# Mutating a minibinder against a putative MerR family regulator

The target was a putative MerR family transcriptional regulator from Actinomycetes.

Target sequence: MRLKELAATSETSVASIKYYLREGLLPPGRAVNARLAEYDDSHVRRLMLIAALRGIIGASIEDIAALLRRVDDPDTALFDVLGDAQLLGLGLPPSWAGPAATDRAAGTEPAVVTALMEERGWSGEAHAVRAALSEHVARMQALNIPIAPDLLSVYADAADSVAGRDLGRLAATESRDEAVLFTAVGVHSFGGLLTRLVAVAQAAYAERSTQGPR

Starting binder: GDNDYRRFERRLKFAKALRKFAQENGISEDDFLKIIDFFQKNVFRSNISIEEAKEKLREFLKANGMDDLIDPLLDFLDDFFDDFDDDFFDDMRR

Folding the sequences together gives this model.
């Protein structure tokens, strides 16, 4: 497809597409001649990914460029790139990714997180989002917000319930760009859904307690 | 690490093959997602054999009114794992 059709199909302005080409976020089209390039569905998928990361997640152009560099690196496994996508979906920077994130988690992980990971059989899957969980729990402990082991287990059961269908939905994706988009938007959107459902349920229980029996 | 990468890739390959099978056999997207959820909860991260996994799958399908899918899905599992080395199932589930 030509540039105007690409812009229409991806719902991205020609000016933005030209900017992404200059910054290396969008690969060049196939040259037809000195003035014309042809684009394909991979360009549409890339533009959709950029739009989601900017518009839904609110990631900076710098963070998007760092992610796309890893997406385009054939030596970076899909598993690791999807971890990067999860971090962005949580609102965390890409600097949490890779070996430094693993070392950070190992050095500062609360014992309750280590025990949870082992109990659930989540152990041995060192990942940037494990480091994010550990930092969050450590922050709660530093603020004297208590996490009873049975309460943590209830939250882990809920997480296990909602996480069980992610693999099936990933199976519908046909490229690294689509898998990254789905993962980042999925973490962001369903994370927001879960927290709001919990807040509604908490309010309902508080209302029931204050009304009492009549 | 490298084991996490290999395990994820095998699980995703299995899920993609199962999705294709489901589409070819008129299995709804919702039923496909229930079957994948079964594997994530009952097969992955467990020490069961492929034969134990098949028995649990049979029970799950009966319990969910999917009796007509038992033989096709068991045949799919046999066909899928026959295409790979003997370690594929164990590497996928661990």
């Amino acid at each position: 497809m030509r540039l105007k059709e690409l812009a229409a199909t991806s719902e991205t302005s020609v000016a933005s597409i030209k900017y992404y080409l200059r910054e290396g976020l969008l690969p060049p089209g196939r040259a037809v001649n000195a003035r014309l390039a042809e684009y394909d569905d991979s360009h549409v998928r890339r533009l959709m990914l950029i739009a989601a990361l900017r518009g839904i997640i609110g990631a900076s152009i710098e963070d998007i460029a760092a992610l796309l560099r890893r997406v385009d690196d054939p030596d970076t496994a899909l598993f690791d790139v999807l971890g990067d996508a999860q971090l962005l979906g949580l609102g965390l920077p890409p600097s949490w990714a890779g070996p430094a994130a693993t070392d950070r988690a190992a050095g500062t992980e609360p014992a309750v997180v280590t025990a949870l990971m082992e109990e659930r059989g989540w152990s041995g899957e060192a990942h940037a989002v494990r480091a994010a969980l550990s930092e969050h729990v450590a922050r709660m402990q530093a603020l004297n917000i208590p996490i009873a082991p049975d309460l943590l287990s209830v939250y882990a059961d809920a997480a296990d319930s909602v996480a069980g269908r992610d693999l099936g939905r990933l199976a519908a994706t046909e490229s690294r760009d689509e898998a990254v988009l789905f993962t980042a938007v999925g973490v962001h959107s369903f994370g927001g859904l879960l927290t709001r459902l919990v807040a509604v349920a908490q309010a309902a229980y508080a209302e029931r307690s204050t009304q009492g029996p009549r | 690490g490298d084991n996490d990468y290999r395990r994820f890739e095998r699980r995703l390959k299995f899920a993609k093959a199962l999705r294709k099978f489901a589409q070819e056999n008129g299995i709804s997207e919702d039923d496909f997602l229930k079957i994948i959820d079964f594997f994530q909860k009952n097969v992955f991260r467990s020490n069961i054999s492929i034969e134990e996994a098949k028995e649990k799958l049979r029970e799950f399908l009966k319990a969910n009114g999917m009796d007509d899918l038992i033989d096709p899905l068991l045949d799919f599992l046999d066909d899928f794992f026959d295409d790979f080395d003997d370690d594929f199932f164990d590497d996928m589930r661990r």

All structures and changes in binding described here were computed from predicted complexes, and none was measured.

## The first helix and its neighbours

The first variant changed the binder's Arg7 to Lys, Phe8 to Leu and Leu12 to Tyr. Arg7 had formed a salt bridge with the target's Glu125, Phe8 had nestled among its Leu78, Phe79, Leu82 and Leu170, and Leu12 had rested on its Leu167 and Leu170. The variant came out behind in the prediction, so the starting design remained the parent. Leu8 reached only target Phe79 and Glu125, Tyr12 left Leu167 for Leu78 and Phe79, and Lys7 had no stable partner. The new side chains probably fitted this hydrophobic patch less well.

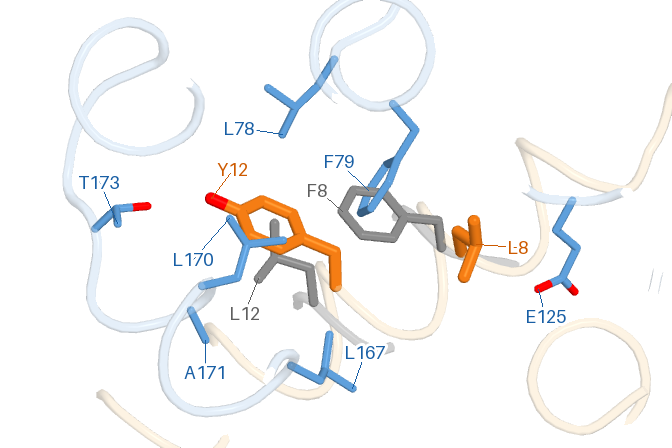
Leu12 to Tyr and Phe8 to Leu near target Leu78, Phe79 and Leu170, with old side chains gray, new ones orange and target residues blue. Here and below, any dashes link polar atoms that lie close in one sampled model; the text goes by what most predictions agree on, which may be fewer bonds.

Binder Arg6, a first-helix residue with no lasting target contact, was mutated to Ile. Predicted affinity hardly moved, and the parent stayed. Ile6 made no contact either. Binder Arg7 and Arg45 lost their salt bridges to target Glu125, with Arg45 switching to Asp160, which suggests that these pairings were replaceable.

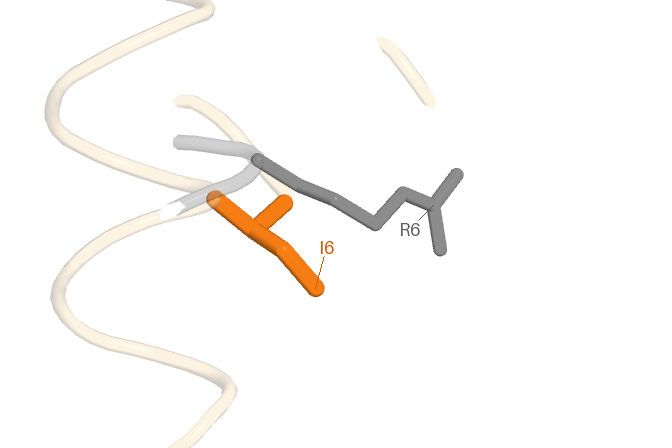
Arg6 to Ile, with no target residue close enough to be drawn.

Next came Asp4 to His, Ala15 to Trp, Ile36 to His and Gln40 to Ile. Binder Asp4 had touched target Phe79 and Glu125, while the other three surrounded target Leu167, with Ile36 also meeting Gly168. The combination was expected to reduce affinity sharply and was dropped. It could not be placed reliably on the target, leaving its contacts unknown. A bulky tryptophan and a polar histidine may have spoiled the fit around Leu167.

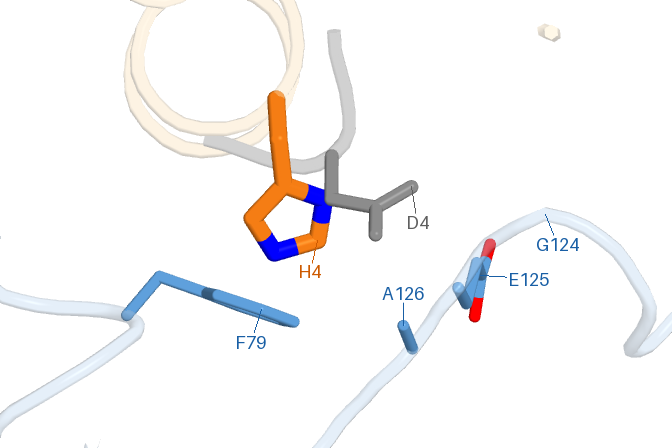
Asp4 to His, overlaid on the parent's pose beside target Phe79 and Glu125.

Another variant combined Asp4 to Thr, Asp30 to Glu, Phe32 to Glu and Arg45 to His. Binder Asp4 had lain against target Phe79 and Glu125, and Phe32 against target Gly168. Asp30 and Arg45 had paired with the target's Arg165 and Glu125, respectively. This set was predicted to be harmful and was not kept. Thr4 touched target Phe79 and Ser123, Glu30 and Glu32 held no contact, and His45 only grazed target Gly121. Losing salt bridges and aromatic packing together plausibly outweighed a new hydrogen bond from binder Gln40 to the target's Gly164 backbone.

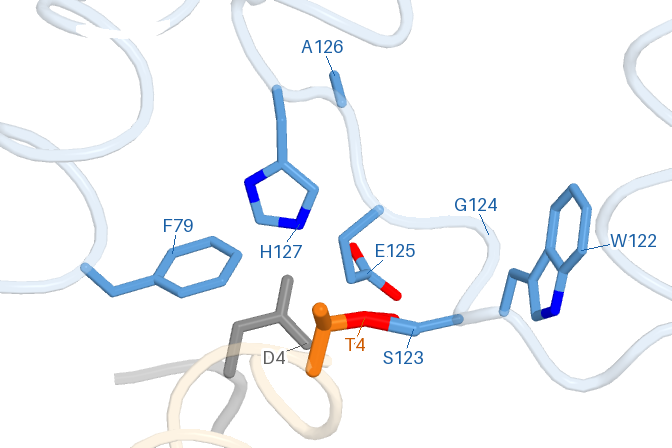
Asp4 to Thr near target Phe79, Ser123 and Glu125.

Lys16 to Thr, Leu33 to Trp and Asp37 to Tyr were tried together. Binder Lys16 had hydrogen bonded to the backbone of target Ala171 and Thr173. In the second helix, Leu33 had covered the target's Arg165 and Gly168, and Asp37 its Gly164. The prediction put this variant far behind the parent, which was retained. No dependable complex emerged. Threonine was probably too short to reach the same backbone atoms, and the large rings may have crowded the target helix.

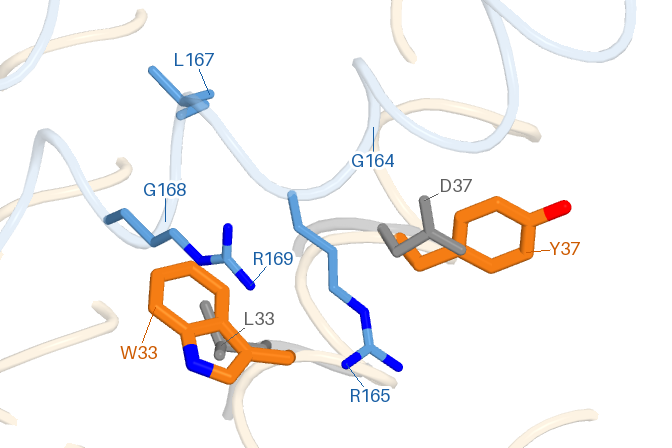
Leu33 to Trp and Asp37 to Tyr, superimposed on the parent's pose by target Gly164, Arg165 and Gly168.

On its own, Asp4 to Glu lengthened the binder's acidic side chain beside target Phe79 and Glu125. It was predicted to be harmless, but brought no gain and was not adopted. Glu4 kept both neighbours and hydrogen bonded to the Glu125 backbone, while binder Arg45 lost its bridge to that residue. Position 4 apparently had room for the extra methylene.

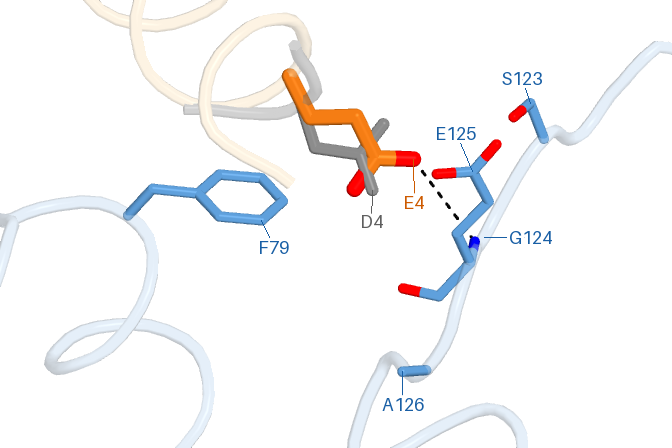
Asp4 to Glu beside target Phe79, Gly124 and Glu125.

The following variant carried Phe8 to Val, Arg11 to Lys and Phe32 to Arg. Binder Phe8 had occupied the patch around target Phe79, Arg11 had paired with target Glu125, and Phe32 had lain over target Gly168. A large loss of affinity was predicted, and the parent stood. The binding arrangement was too uncertain to read, but removing aromatic surface from both helices was a likely cause.

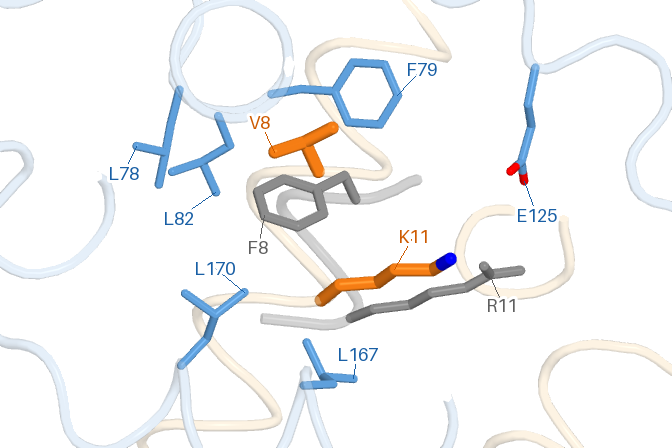
Phe8 to Val and Arg11 to Lys, laid onto the parent's pose near target Leu78, Phe79, Leu82 and Glu125.

Tyr5 to Lys was then combined with Phe32 to Tyr and Arg93 to Gln. Binder Tyr5 had touched target Ala77 and Phe32 target Gly168, while Arg93, in the tail, had no regular partner. These mutations were expected to enhance affinity, and the variant became the parent. Lys5 lay along target Phe79 and formed a salt bridge with Asp80, Tyr32 stayed on Gly168, and Gln93 remained free. Binder Arg7 and Arg45 gave up their bridges to target Glu125, and Arg45 paired with Asp160. Lysine seems suited to its site, with a hydrocarbon stem for the ring and a charged tip for the acid, although its contribution was not isolated.

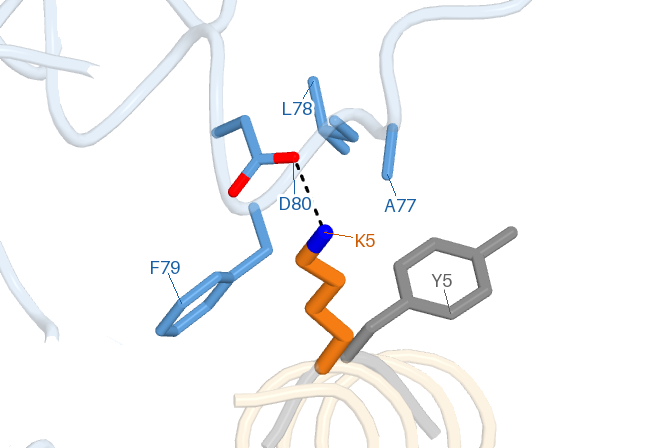
Tyr5 to Lys near target Ala77, Phe79 and Asp80.

## The target helix around Arg165 and the adjoining patch

The new parent received Glu9 to Gln, Leu33 to Lys, Lys34 to Arg and Phe44 to Met. Leu33 had sat on target Gly168, while Glu9, Lys34 and Phe44 had only brushed the target's Ala77, Arg165 and Leu167, respectively. The variant fell behind in the prediction and was set aside. Met44 settled against target Leu167, but Gln9 and Arg34 had no lasting contacts, and Lys33 ended up close to target Arg169. Repulsion between those positive charges may have contributed.

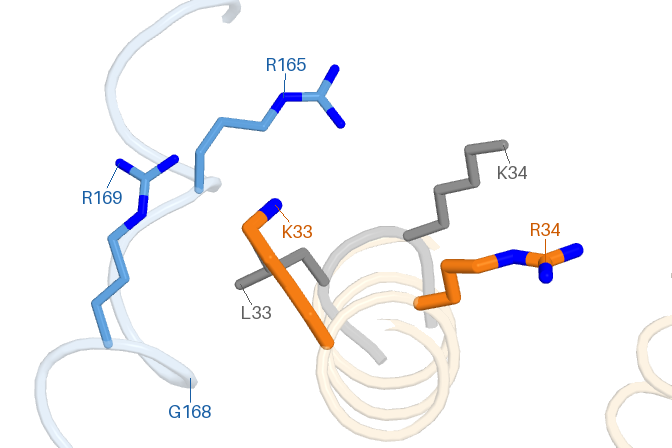
Leu33 to Lys and Lys34 to Arg opposite target Arg165, Gly168 and Arg169.

Phe8 to Leu, Lys16 to Phe and Ile36 to Val altered the binder residues that had, in turn, filled the target's Phe79 patch, bonded to its Ala171 and Thr173 backbone, and covered its Gly168. Together they were predicted to be very harmful, and none was kept. The modelled placement was unreliable. On chemical grounds, phenylalanine could not supply lysine's hydrogen bonds, and the two smaller hydrophobic residues probably left gaps.

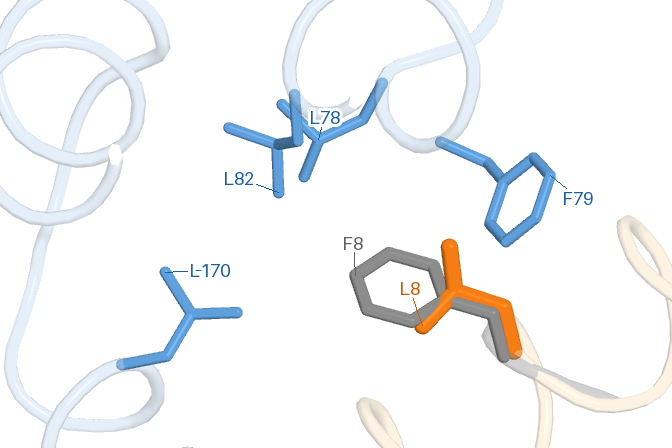
Phe8 to Leu, overlaid on the parent's pose among target Leu78, Phe79, Leu82 and Leu170.

A further variant made the changes Asp4 to Tyr, Phe8 to Leu, Leu12 to Ala and Asp37 to Glu. Binder Asp4 had contacted target Phe79 and Gly124, and Asp37 target Arg165. Phe8 had filled its usual patch, with Leu12 alongside on target Leu167, Leu170 and Ala171. Computed affinity dropped steeply, leaving the parent in place. There was no trustworthy structure to inspect, but shrinking positions 8 and 12 together likely removed much of the buried hydrophobic surface.

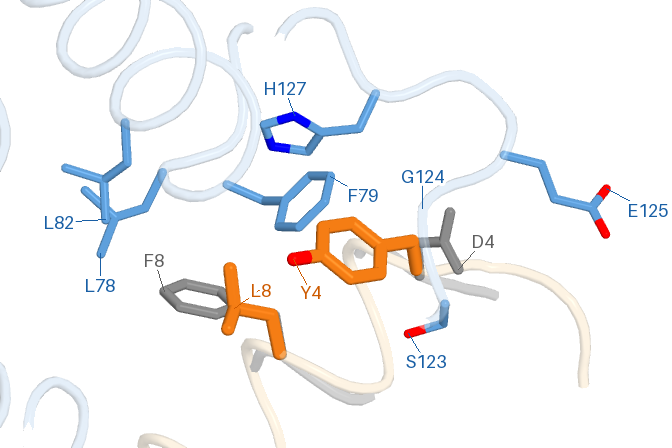
Asp4 to Tyr and Phe8 to Leu, placed on the parent's pose near target Phe79, Leu82 and Gly124.

Lys34 to Asp reversed the charge of a binder residue that had just skimmed target Arg165. This mutation came out ahead in the prediction and was carried forward. Asp34 formed a salt bridge with Arg165. Nearby, binder Leu33 gained contact with target Arg169, Ile36 with target Leu167, and Gln40 hydrogen bonded to the target's Gly164 backbone. As the only mutation, it could be credited with the gain, probably because turning repulsion into attraction let the second helix sit more snugly.

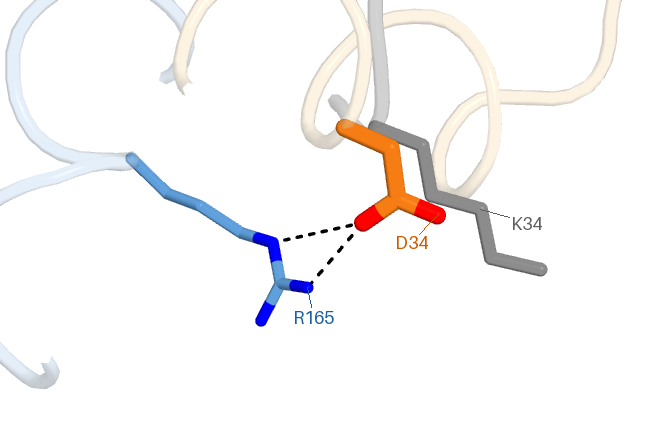
Lys34 to Asp beside target Arg165.

Gly1 to Ser, Asp37 to Ala, Lys41 to Arg and Leu73 to Ile followed. Binder Gly1 had grazed target Ala126, Asp37 and Lys41 had leaned on the target's Gly164 and Asp160, respectively, and Leu73 in the fourth helix had no target partner. The set was predicted to be helpful, and all four passed into the parent. Arg41 formed a salt bridge with target Asp160 and hydrogen bonded to the backbone of Asp160 and Ser161. Ala37 scarcely reached Gly164, and Ser1 and Ile73 made no stable contact. Binder Arg11 also paired with target Glu125, and Tyr32 bonded to the target's Gly168 backbone. Arginine's broad, donor-rich tip is the most visible explanation, though it was never tested alone.

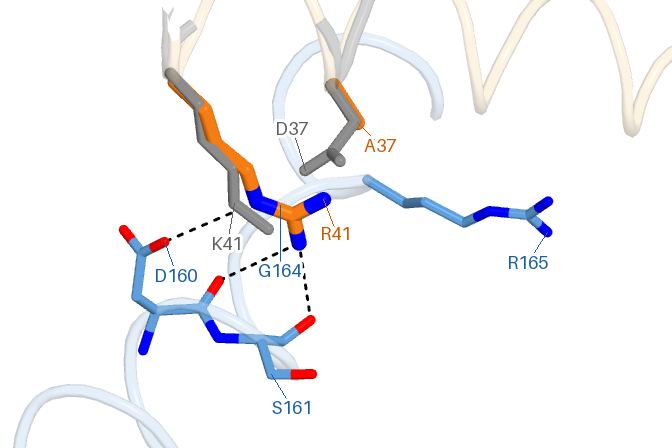
Lys41 to Arg and Asp37 to Ala near target Asp160, Ser161 and Gly164.

## The surface around target Leu167

The next mutations were Asp4 to Ile, Leu12 to Ile and Phe44 to Leu. Binder Asp4 had touched target Phe79 and Gly124, Leu12 had spanned target Leu167, Leu170 and Ala171, and Phe44 had lightly met Leu167. The variant was expected to reduce affinity greatly and was discarded. Ile4 added contact with target Glu125, Leu44 stayed marginal, and Ile12 no longer reached target Ala171. The salt bridges of binder Arg11 and Asp30 also disappeared. Isoleucine branches close to the backbone, which may have disturbed the fit at position 12, but Ile4 could share the blame.

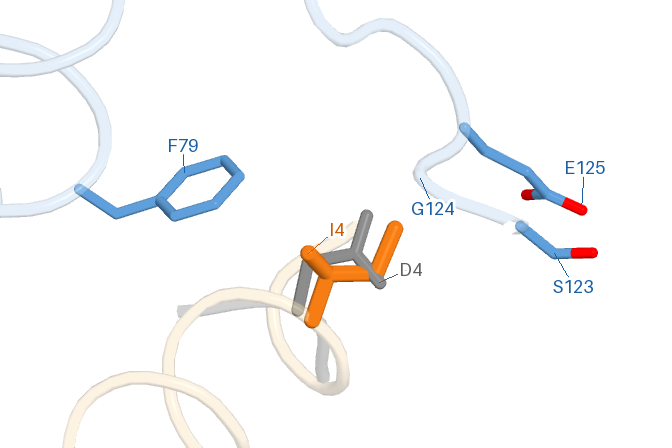
Asp4 to Ile near target Phe79, Gly124 and Glu125.

Ala15 to Leu enlarged a small binder residue that had rested against target Leu167. By itself, it left the design far behind in the prediction and was rejected. Leu15 still touched Leu167, but binder Leu12 no longer did, and Tyr32 lost its hydrogen bond to target Gly168. The contacts alone did not explain so large an effect. Possibly the space suited only a small side chain, and leucine wedged the surfaces apart.

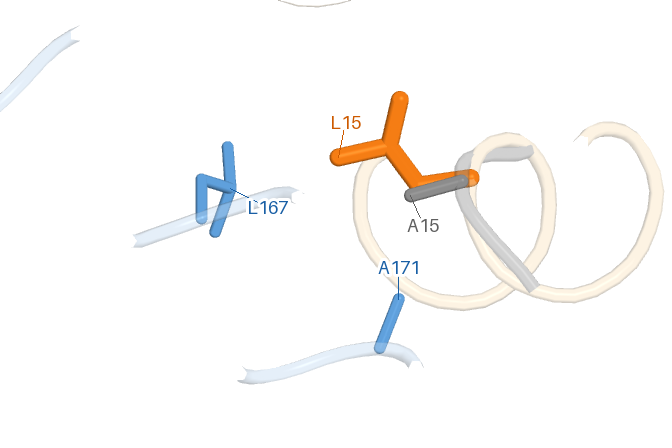
Ala15 to Leu beside target Leu167 and Ala171.

Phe44 to Leu was then tested alone, at the binder loop position that had brushed target Leu167. The prediction was essentially level, and the parent kept Phe44. Leu44 had no lasting contact, suggesting that the ring was dispensable and that Ile4 or Ile12 lay behind the earlier triple mutant's decline. Binder Leu12 again lost target Leu167 and Tyr32 its hydrogen bond, so those losses were not necessarily costly.

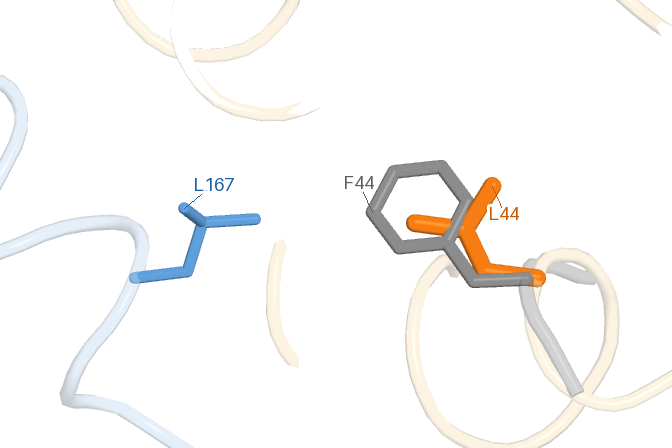
Phe44 to Leu near target Leu167.

Leu12 to Val, Lys16 to Arg, Tyr32 to Phe and Leu33 to Tyr were introduced together. Binder Leu12 had covered target Leu167, Leu170 and Ala171. Lys16 had bonded to the target backbone at Ala171 and Thr173, Tyr32 had done so at Gly168, and Leu33 had lain across target Arg165, Gly168 and Arg169. Modelled affinity fell heavily, so the parent was unchanged. Val12 hardly reached the target leucines, and Arg16 and Phe32 kept their packing without the hydrogen bonds. Tyr33 retained its neighbours, but binder Asp30 lost its bridge to target Arg165. Several seemingly conservative swaps probably added up to a looser fit.

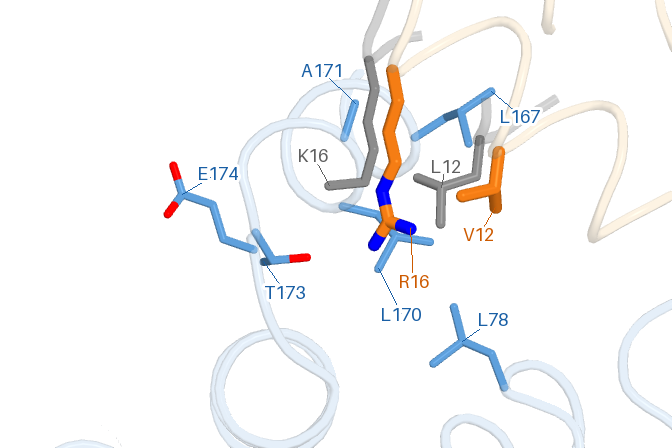
Lys16 to Arg and Leu12 to Val near target Leu167, Leu170, Ala171 and Thr173.

Another variant joined Leu12 to Ile with Leu33 to His and Asp34 to Val. Binder Leu12 had touched the target's Leu167, Leu170 and Ala171, and Leu33 its Arg165, Gly168 and Arg169, while Asp34 had paired with Arg165. This was predicted to be strongly harmful and was not retained. Ile12 again missed target Ala171, His33 and Val34 both lost Arg165, and binder Asp30's bridge to it broke as well. Releasing that arginine probably compounded a poorer fit at position 12.

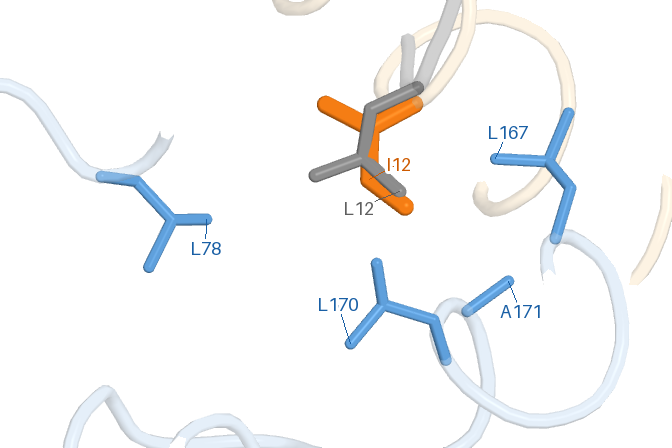
Leu12 to Ile among target Leu78, Leu167, Leu170 and Ala171.

## The interface as a whole

The best design came out far ahead of the start in the prediction. It carried Gly1 to Ser, Tyr5 to Lys, Phe32 to Tyr, Lys34 to Asp, Asp37 to Ala, Lys41 to Arg, Leu73 to Ile and Arg93 to Gln.

Final binder: SDNDKRRFERRLKFAKALRKFAQENGISEDDYLDIIAFFQRNVFRSNISIEEAKEKLREFLKANGMDDLIDPILDFLDDFFDDFDDDFFDDMQR

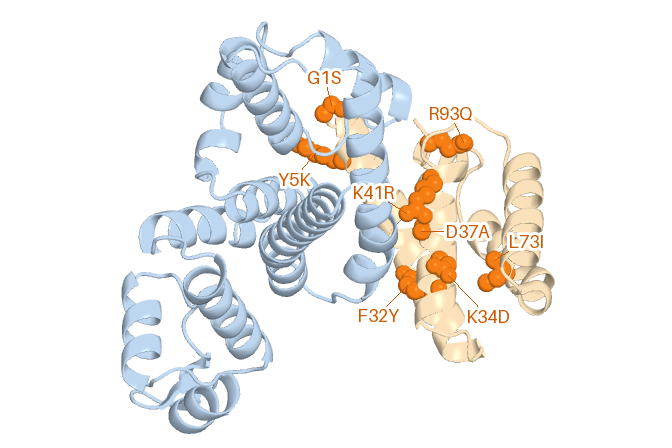
The final complex, with the target pale blue, the binder pale orange and side chains that differ from the start as orange spheres.

The predictions favored a closely fitted hydrophobic centre: binder Phe8 among target Leu78, Phe79, Leu82 and Leu170, with Leu12, a small Ala15 and Ile36 around target Leu167, and Tyr32 and Leu33 over target Gly168. Around that centre they favored complementary charges, with binder Lys5 facing target Asp80, Asp30 and Asp34 facing target Arg165, and Arg41 facing target Asp160. Binder Lys16 supplied hydrogen bonds to the backbone at the end of the target helix.

Binder positions 4, 6 and 44 tolerated the single mutations tried there. The clearest things to avoid, each supported by a single mutation, were bulk at position 15 and lysine in place of aspartate at 34. On the weaker evidence of combined mutations, the predictions also disfavored shrinking Phe8, replacing Leu12 or Lys16, and putting a charged residue at 32 or a positive one at 33.